Minibinder mutations against ribosomal protein bL25

The target is the large ribosomal subunit protein bL25 from Desulfovibrionales.

Target sequence: MSEVASLQLSQRKELGKGPSSRMRTQGLVPGVYYNAQGENISFAVANVALGKAFEKVRYSKMIELHIDVDGKIEKRNALFKSLVAHPVKRRYEHVDFVGIELDKEVQVAIPLRVTGRSKGVVLGGKLETYKEEILVRCLPTAIPDAITFDITNLNIGDKVFVDDLQMPADVKAVFDRNYLVLSILAGRAKTEEEEQENNNDN

Starting binder sequence: DRELEEILEEFYDPDDEDMIEVLALGRINYRLIRKKFKNNPDVLREYRDEVRRILEETSDPDEIYDRFMALYDRFVARYEQ

The predicted pose of the binder on its target:
Amino acid sequence: MSEVASLQLSQRKELGKGPSSRMRTQGLVPGVYYNAQGENISFAVANVALGKAFEKVRYSKMIELHIDVDGKIEKRNALFKSLVAHPVKRRYEHVDFVGIELDKEVQVAIPLRVTGRSKGVVLGGKLETYKEEILVRCLPTAIPDAITFDITNLNIGDKVFVDDLQMPADVKAVFDRNYLVLSILAGRAKTEEEEQENNNDN
Amino acid sequence: DRELEEILEEFYDPDDEDMIEVLALGRINYRLIRKKFKNNPDVLREYRDEVRRILEETSDPDEIYDRFMALYDRFVARYEQ
Repeated sequence: MSEVASLQLSQRKELGKGPSSRMRTQGLVPGVYYNAQGENISFAVANVALGKAFEKVRYSKMIELHIDVDGKIEKRNALFKSLVAHPVKRRYEHVDFVGIELDKEVQVAIPLRVTGRSKGVVLGGKLETYKEEILVRCLPTAIPDAITFDITNLNIGDKVFVDDLQMPADVKAVFDRNYLVLSILAGRAKTEEEEQENNNDN
Repeated sequence: DRELEEILEEFYDPDDEDMIEVLALGRINYRLIRKKFKNNPDVLREYRDEVRRILEETSDPDEIYDRFMALYDRFVARYEQ
């Protein structure tokens, strides 16, 4: 497996001045890199490379940027902050990167992955998911691919809150209040057979 | 750089969007390489020769992408040694 994804960027001031639409017709995507030290670098990146990098790292894995700064290639560790796709055409419009440091925690939104099949759903209930991502704080090297939660033992009427989630090692959920993540709702009216089965399961 | 652009011009096709995109990758990679090896014209010529060889050997944009990335990585590693 590749260790760290990388991406080559070129500062926009070295590409000359032109409308952003001319850049995109040349297969380039404009973007900005910024960090906590106050750096702000406008750049261009090849659309094909951007897409391949995003497929590997999305918003949750670190990427190493190669940027021409002060006449030298410098490397910057970063996360994707935003990626804007064209609503119709097969290309990207804009990308933002935020610089990170390997020894400092970051906050990232991590996909929630539900596993198992709920007892309540088997009996006619409906799984309702209210959050598809969970905000966490961790070091960049500890960022998980997903937060998993097994719903096998959930019954109709059960609710899962962010505090109920099991975080991976060195990862903490970030929230102001213990919000609802998912629940098992009553579906349609049960048949007599389903009601009898539920009573027998006592 | 004019010399790399002359090579890329031979393979440019305004109706082939995938080729346009991989040629753009080649330009960005070369600009970084040129800054690393600005005092080594023989190294820059070697790099440009490899770019031409890749484009002569294949017309598959996915293969060109992979080979351009490998070429870039090989030269960056050479400089850092």

All structures and binding changes described here are computed predictions, not experimental observations.

In the L32A/E80M mutant, the binder's predicted hold on the target is far weaker than that of the starting design, which serves as the first reference. Binder L32, in helix 2, lies against the target's strand residues Q8, H66, D68 and I73, while binder E80, in a loop at the end of the chain, forms a salt bridge with target K75. The mutant cannot be placed reliably on the target. Alanine would leave much of the leucine's space empty and methionine has no charge to offer K75, so either mutation could contribute. Neither is kept.

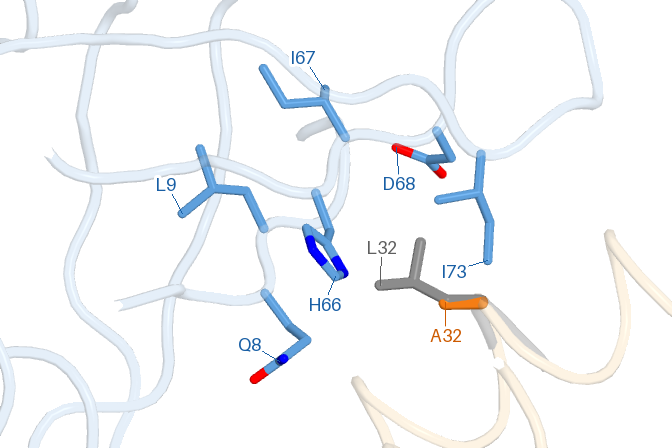
L32A overlaid on the reference pose near target Q8, H66, D68 and I73, with the old side chain in gray, the new one in orange and target residues in blue. In every panel, a dashed line is a polar contact in that particular model; only those that persist from model to model count as bonds in the text.

M69Q is expected to improve binding. In the reference, M69 in binder helix 4 simply rests against target Q8. Glutamine has a similar reach but ends in an amide, and it forms a hydrogen bond with Q8. Binder N29, in helix 2, also gains a hydrogen bond to that residue. The likely explanation is that the polar side chain of Q8 is better served by hydrogen-bonding partners than by a nonpolar neighbor. This mutant becomes the reference.

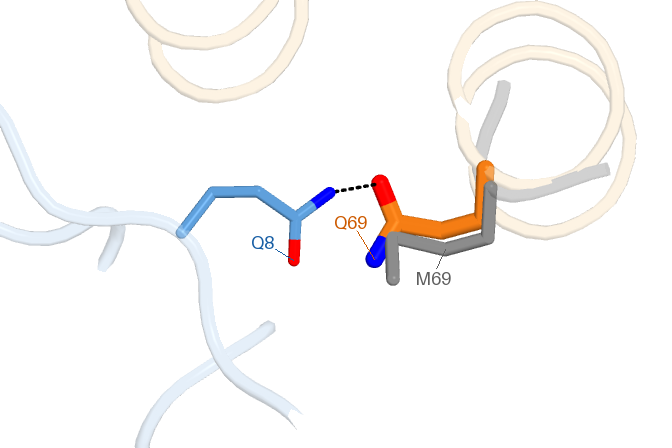
M69Q beside target Q8.

With E21D/N29Q, the complex is predicted to form about as readily as with the reference. Both positions are in binder helix 2. E21 hydrogen-bonds to target N47 and lies against N47 and V48; the shorter D21 retains the hydrogen bond and the V48 contact but no longer packs against N47. At position 29, the longer glutamine preserves the hydrogen bond to target Q8 and adds packing against it. A small loss may offset a small gain, or both changes may matter little. The reference stays as it is.

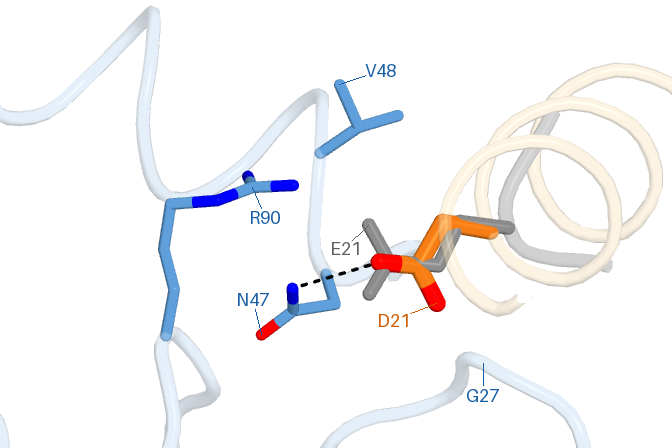
E21D with target G27, N47, V48 and R90.

Per the model, Y65Q/Q69L/Y72Q probably impairs recognition of the target severely. All three mutations fall in binder helix 4. In the reference, Y65 covers V48, A49 and K52 on a target helix, Q69 hydrogen-bonds to target Q8, and Y72 leans on Q8 while hydrogen-bonding to target H66. No dependable binding arrangement emerges for the mutant. Glutamines lack the broad, flat surface of the tyrosine rings, and leucine cannot hydrogen-bond through its side chain, but the shares of these changes cannot be separated. All are discarded.

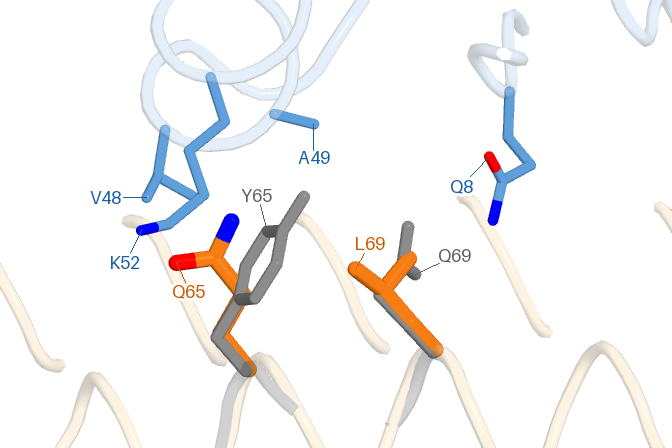
Y65Q and Q69L superposed on the reference pose, with target Q8, V48, A49 and K52.

Under I28V/L32K, the binder's computed affinity drops sharply. Binder I28 sits about one turn from L32 in helix 2 and nestles against target Q8, L9, S10 and L28, next to the patch that L32 occupies around target H66 and I73. The model finds no convincing placement for the mutant, so its contacts are unknown. Valine removes a carbon from one nonpolar side chain and lysine puts a charge in place of the other, which plausibly disrupts a continuous stretch of close packing. The pair is not carried forward.

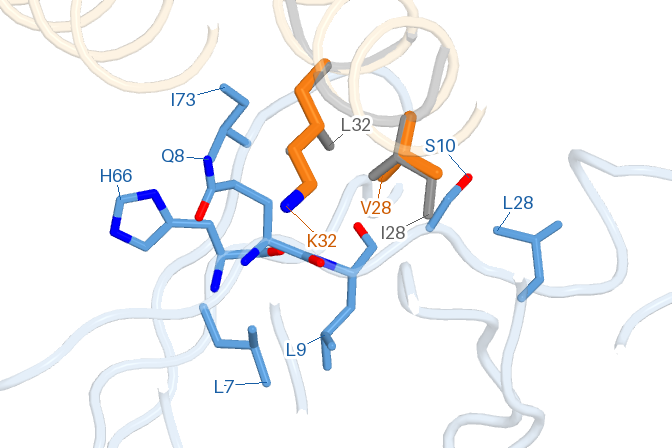
I28V and L32K overlaid on the reference pose, with target Q8, L9, S10, L28, H66 and I73.

In the Y65D mutant, the predicted hold on the target is much weaker. The reference's tyrosine spans target V48, A49 and K52, and with aspartate there the binder has no well-defined position on the target. An acid near K52 might seem attractive, but aspartate is short and charged, a poor cover for valine and alanine. Since this is a single mutation, it shows that position 65 matters in its own right, probably through the surface of its ring. The binder keeps Y65.

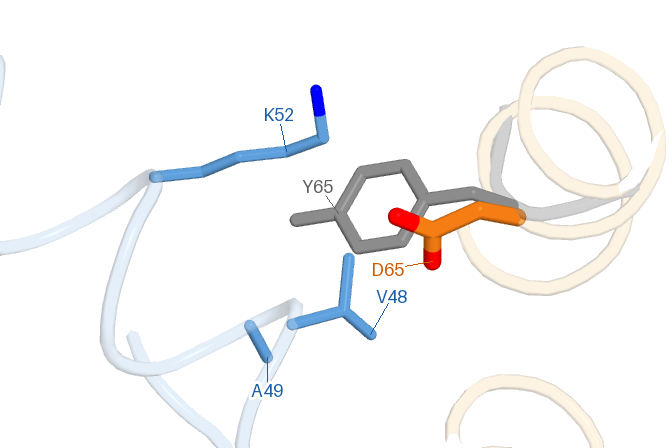
Y65D placed on the reference pose beside target V48, A49 and K52.

L32D/K35R/Q69K is expected to weaken binding greatly. Binder K35, farther along helix 2 than L32, forms salt bridges with target E14 and D68 and lies against D68 and G71. The mutant's docking is too uncertain to read contacts from. Arginine conserves the charge at 35, but aspartate at 32 would bring a negative charge close to target D68 and the nonpolar I73, and lysine at 69 replaces the amide that bonds to target Q8. Any of these may be involved, and the reference is unchanged.

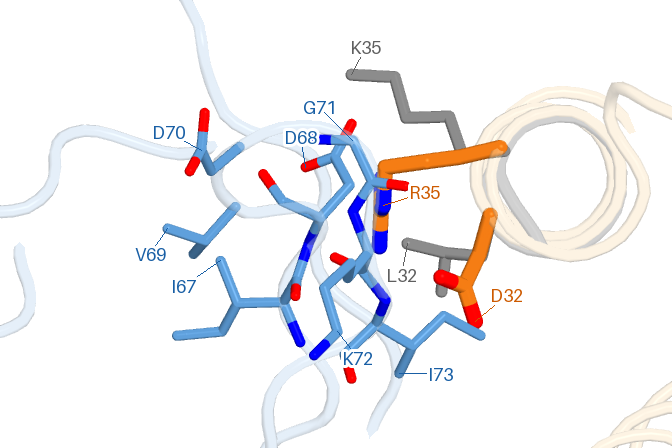
L32D and K35R superposed on the reference pose, with target I67, D68, G71 and I73 among the residues drawn.

With I20V/N29Q, the complex is predicted to form more readily. Binder position 20, early in helix 2, contacts target Q26 whether it is isoleucine or valine. Q29 again keeps the hydrogen bond to target Q8 and adds packing. Nearby contacts rearrange: binder E21 gains contact with target G27 and a hydrogen bond to the backbone of V48, and binder L25 reaches target A49, while binder A24 loses target G27 and binder I28 loses target L28. This suggests a subtle reseating of helix 2. N29Q brought no net predicted gain alongside E21D, and neither mutation is tested alone, so the credit belongs to the pair. Both enter the reference.

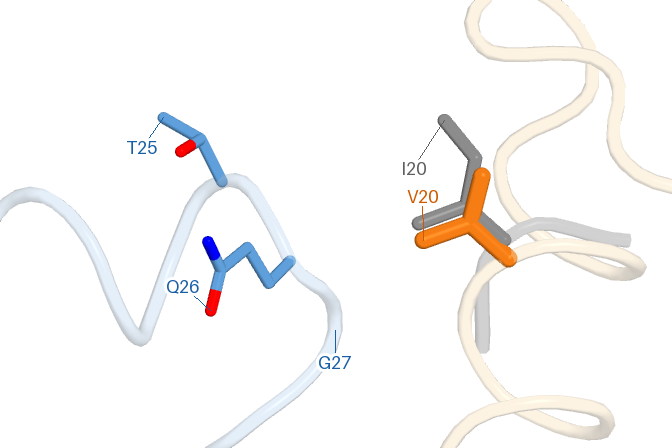
I20V next to target T25, Q26 and G27.

Per the model, I28V/K35L probably impairs recognition of the target to a large degree. Binder I28 now fits against target Q8, L9, S10 and V45, and binder K35 lies along target D68, G71 and I73. The mutant yields no trustworthy complex. Both mutants containing I28V fare badly, which hints that the full isoleucine is needed, although each carries a second mutation. Here, leucine at 35 also sets a branched, nonpolar group beside the acidic D68. Neither mutation is retained.

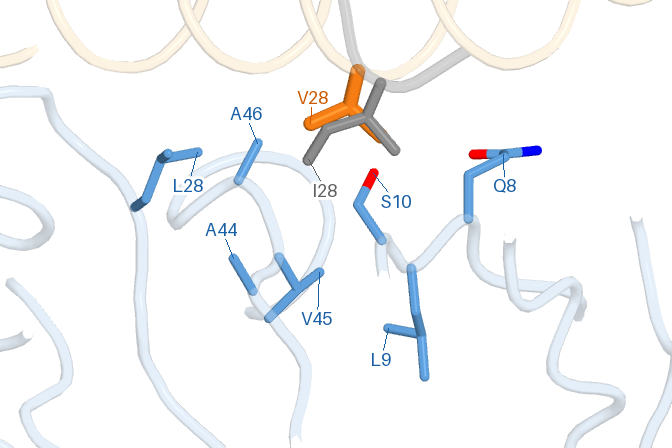
I28V with target Q8, L9, S10, L28 and V45 among the residues drawn.

Under E21Q, the modelled affinity falls steeply. In the reference, binder E21 lies against target G27, N47 and V48, and hydrogen-bonds to N47 and the backbone of V48. In the mutant the binder shifts, and Q21 instead hydrogen-bonds to target R12 and the backbone of F43 while touching P30 and S42. Binder V20, L25 and R31 lose their contacts with target Q26, A49 and S10, respectively. Glutamine is nearly the same size as glutamate, and aspartate was tolerated here in a double mutant, so the carboxylate probably helps fix the binder's position. E21 stays.

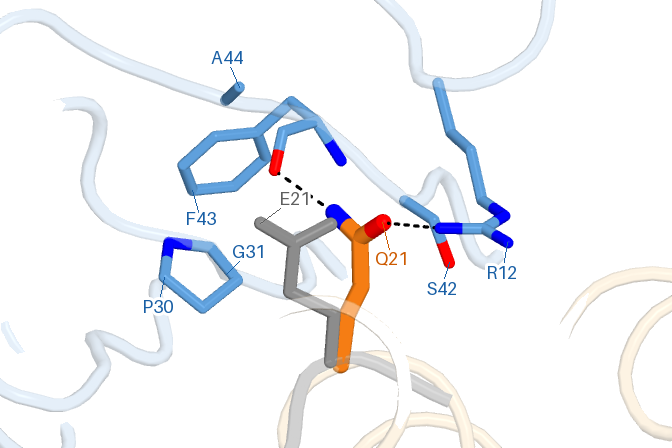
E21Q with the reference binder overlaid on the new pose, near target R12, P30, S42 and F43.

In the Y79A mutant, the binder's predicted hold on the target is essentially unchanged. Position 79 is in the binder's terminal loop, and neither tyrosine nor alanine makes a lasting contact with the target. Removing a large ring appears to cost little when it lies outside the interface. With no clear gain, the mutation is not adopted.

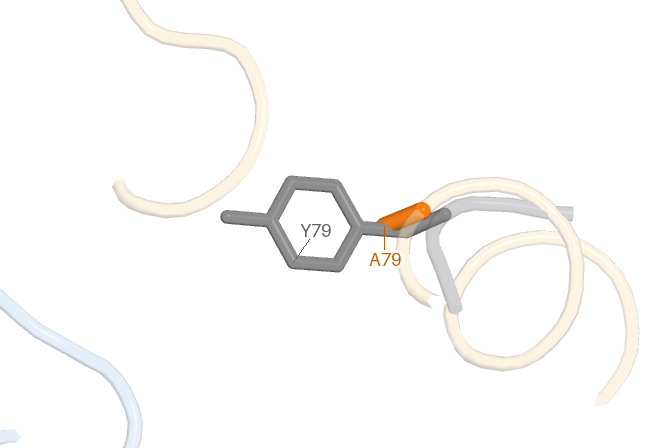
Y79A, with no target residue near enough to be drawn.

L32M/K36F/Y72T is expected to weaken binding substantially. In the reference, binder L32 is surrounded by target Q8, H66, I67, D68 and I73, binder K36 in the same helix touches target I73, and binder Y72 packs against target Q8 and H66 and hydrogen-bonds to H66. The mutant's position on the target is unreliable. Methionine is nonpolar but shaped differently from leucine, phenylalanine adds rigid bulk near I73, and threonine is probably too short to do the tyrosine's work. The cause cannot be narrowed to one mutation, and all are dropped.

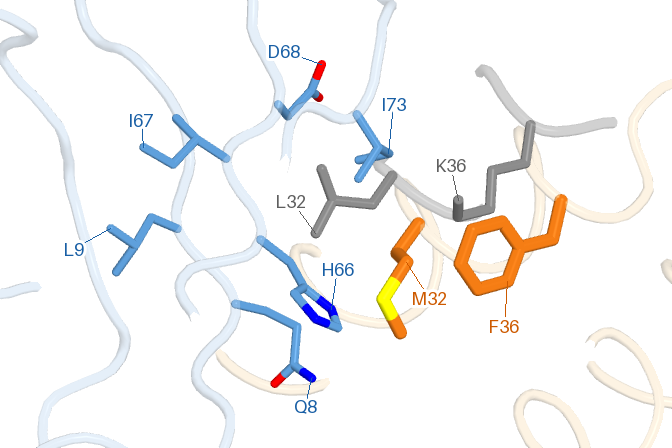
L32M and K36F with target Q8, H66, I67, D68 and I73 among the residues drawn.

With L25N/K35G/D62E, the complex is predicted to form more readily. Binder D62, in helix 4, has no persistent target contact, whereas the longer E62 forms a salt bridge with target K52. The other mutations, both in helix 2, give up contacts: N25 stays against target A46 but loses A49, and G35 only grazes target G71, where lysine lay along D68, G71 and I73. The salt bridge between binder E80 and target K75 also disappears. The new charge pair is the most evident candidate for the gain, though it is not tested alone. Neither the lysine at 35 nor the E80 bridge seems essential in this setting. All three mutations join the reference.

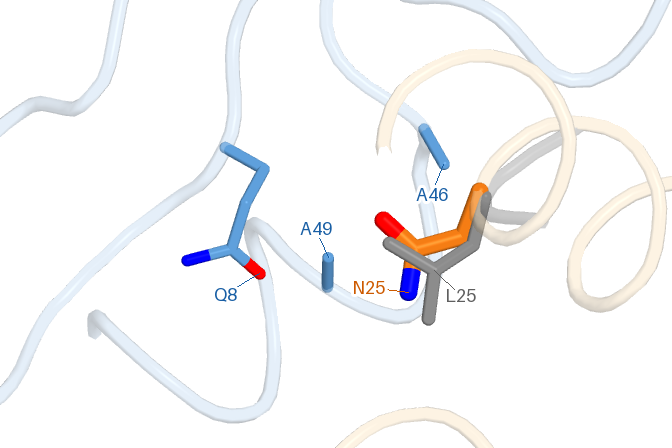
L25N with target Q8, A46 and A49.

Per the model, Q29N/Y72H probably impairs recognition of the target markedly. Binder Q29 and Y72 both lie against target Q8, with Q29 hydrogen-bonding to it and Y72 to target H66. No credible bound arrangement is found for the mutant. Earlier references accommodate N29, which casts suspicion on Y72H: histidine is smaller and may not reach as far as the tyrosine hydroxyl. The surrounding sequence has changed since then, however, so this remains an inference. Neither mutation is kept.

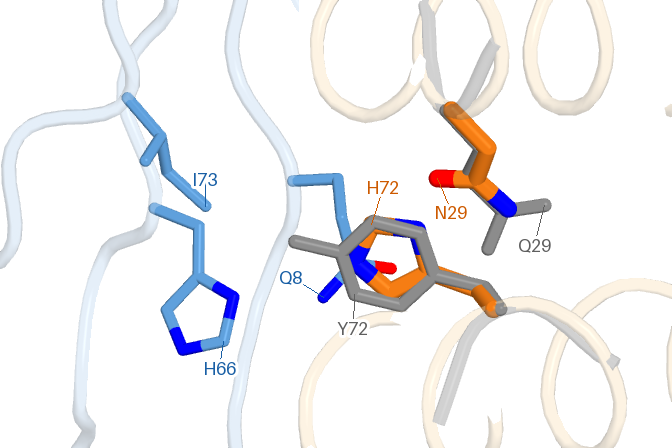
Y72H and Q29N overlaid on the reference pose, with target Q8, H66 and I73.

Under I64V, the computed affinity moves far downward. Position 64, in binder helix 4, makes no sustained contact with the target as either isoleucine or valine, yet the mutant binder shifts on the target. The contacts at this position do not explain the result. One possibility is that I64 supports the binder's own helix packing next to Y65. The reference keeps isoleucine.

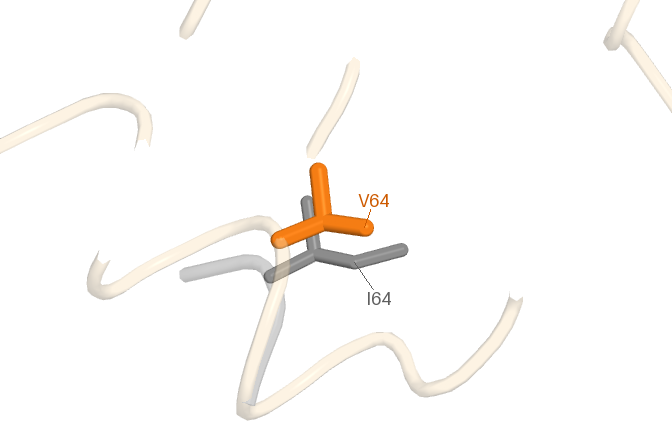
I64V, with no target residue close enough to appear.

The best design overall is the reference reached with L25N/K35G/D62E. It carries I20V/L25N/N29Q/K35G/D62E/M69Q relative to the start, has a confidently modelled interface, and is predicted to bind far better than the starting design.

Final binder sequence: DRELEEILEEFYDPDDEDMVEVLANGRIQYRLIRGKFKNNPDVLREYRDEVRRILEETSDPEEIYDRFQALYDRFVARYEQ

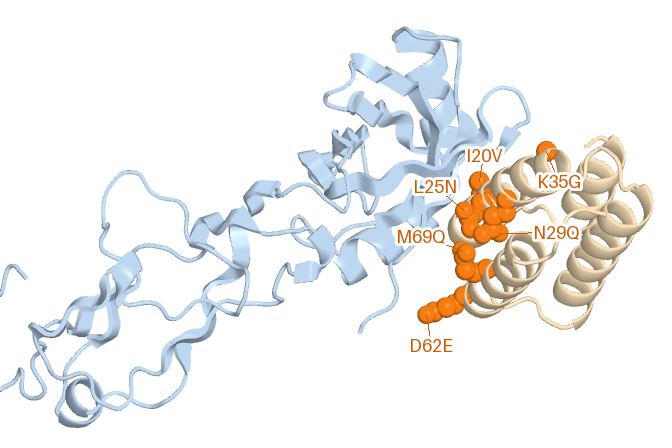
The whole final complex, with the target in pale blue, the binder in pale orange and side chains that differ from the start as orange spheres.

The predictions favor a binder that surrounds target Q8 from helices 2 and 4, with glutamines at binder positions 29 and 69 for hydrogen bonding and a tyrosine at 72 that also bonds to target H66. Alongside these, they favor the branched, nonpolar I28 and L32 against the target's strands. Every mutant that alters binder position 28, 32 or 72 fares much worse in the model, though always with other mutations present.

At the target's N47 to K52 helix, the predictions favor an acid at binder position 21, a tyrosine at 65 over target V48 and A49, and a glutamate at 62 long enough to reach target K52. Binder D18 and R31 add salt bridges to target R90 and D68 in the final model, but are untested. Binder positions 20, 25, 35 and 79 appear to accept smaller or more polar side chains in the combinations tried. The clearest things to avoid are neutralizing binder E21, exchanging the Y65 ring for a short acid, and trimming I64, even though it makes no steady contact with the target.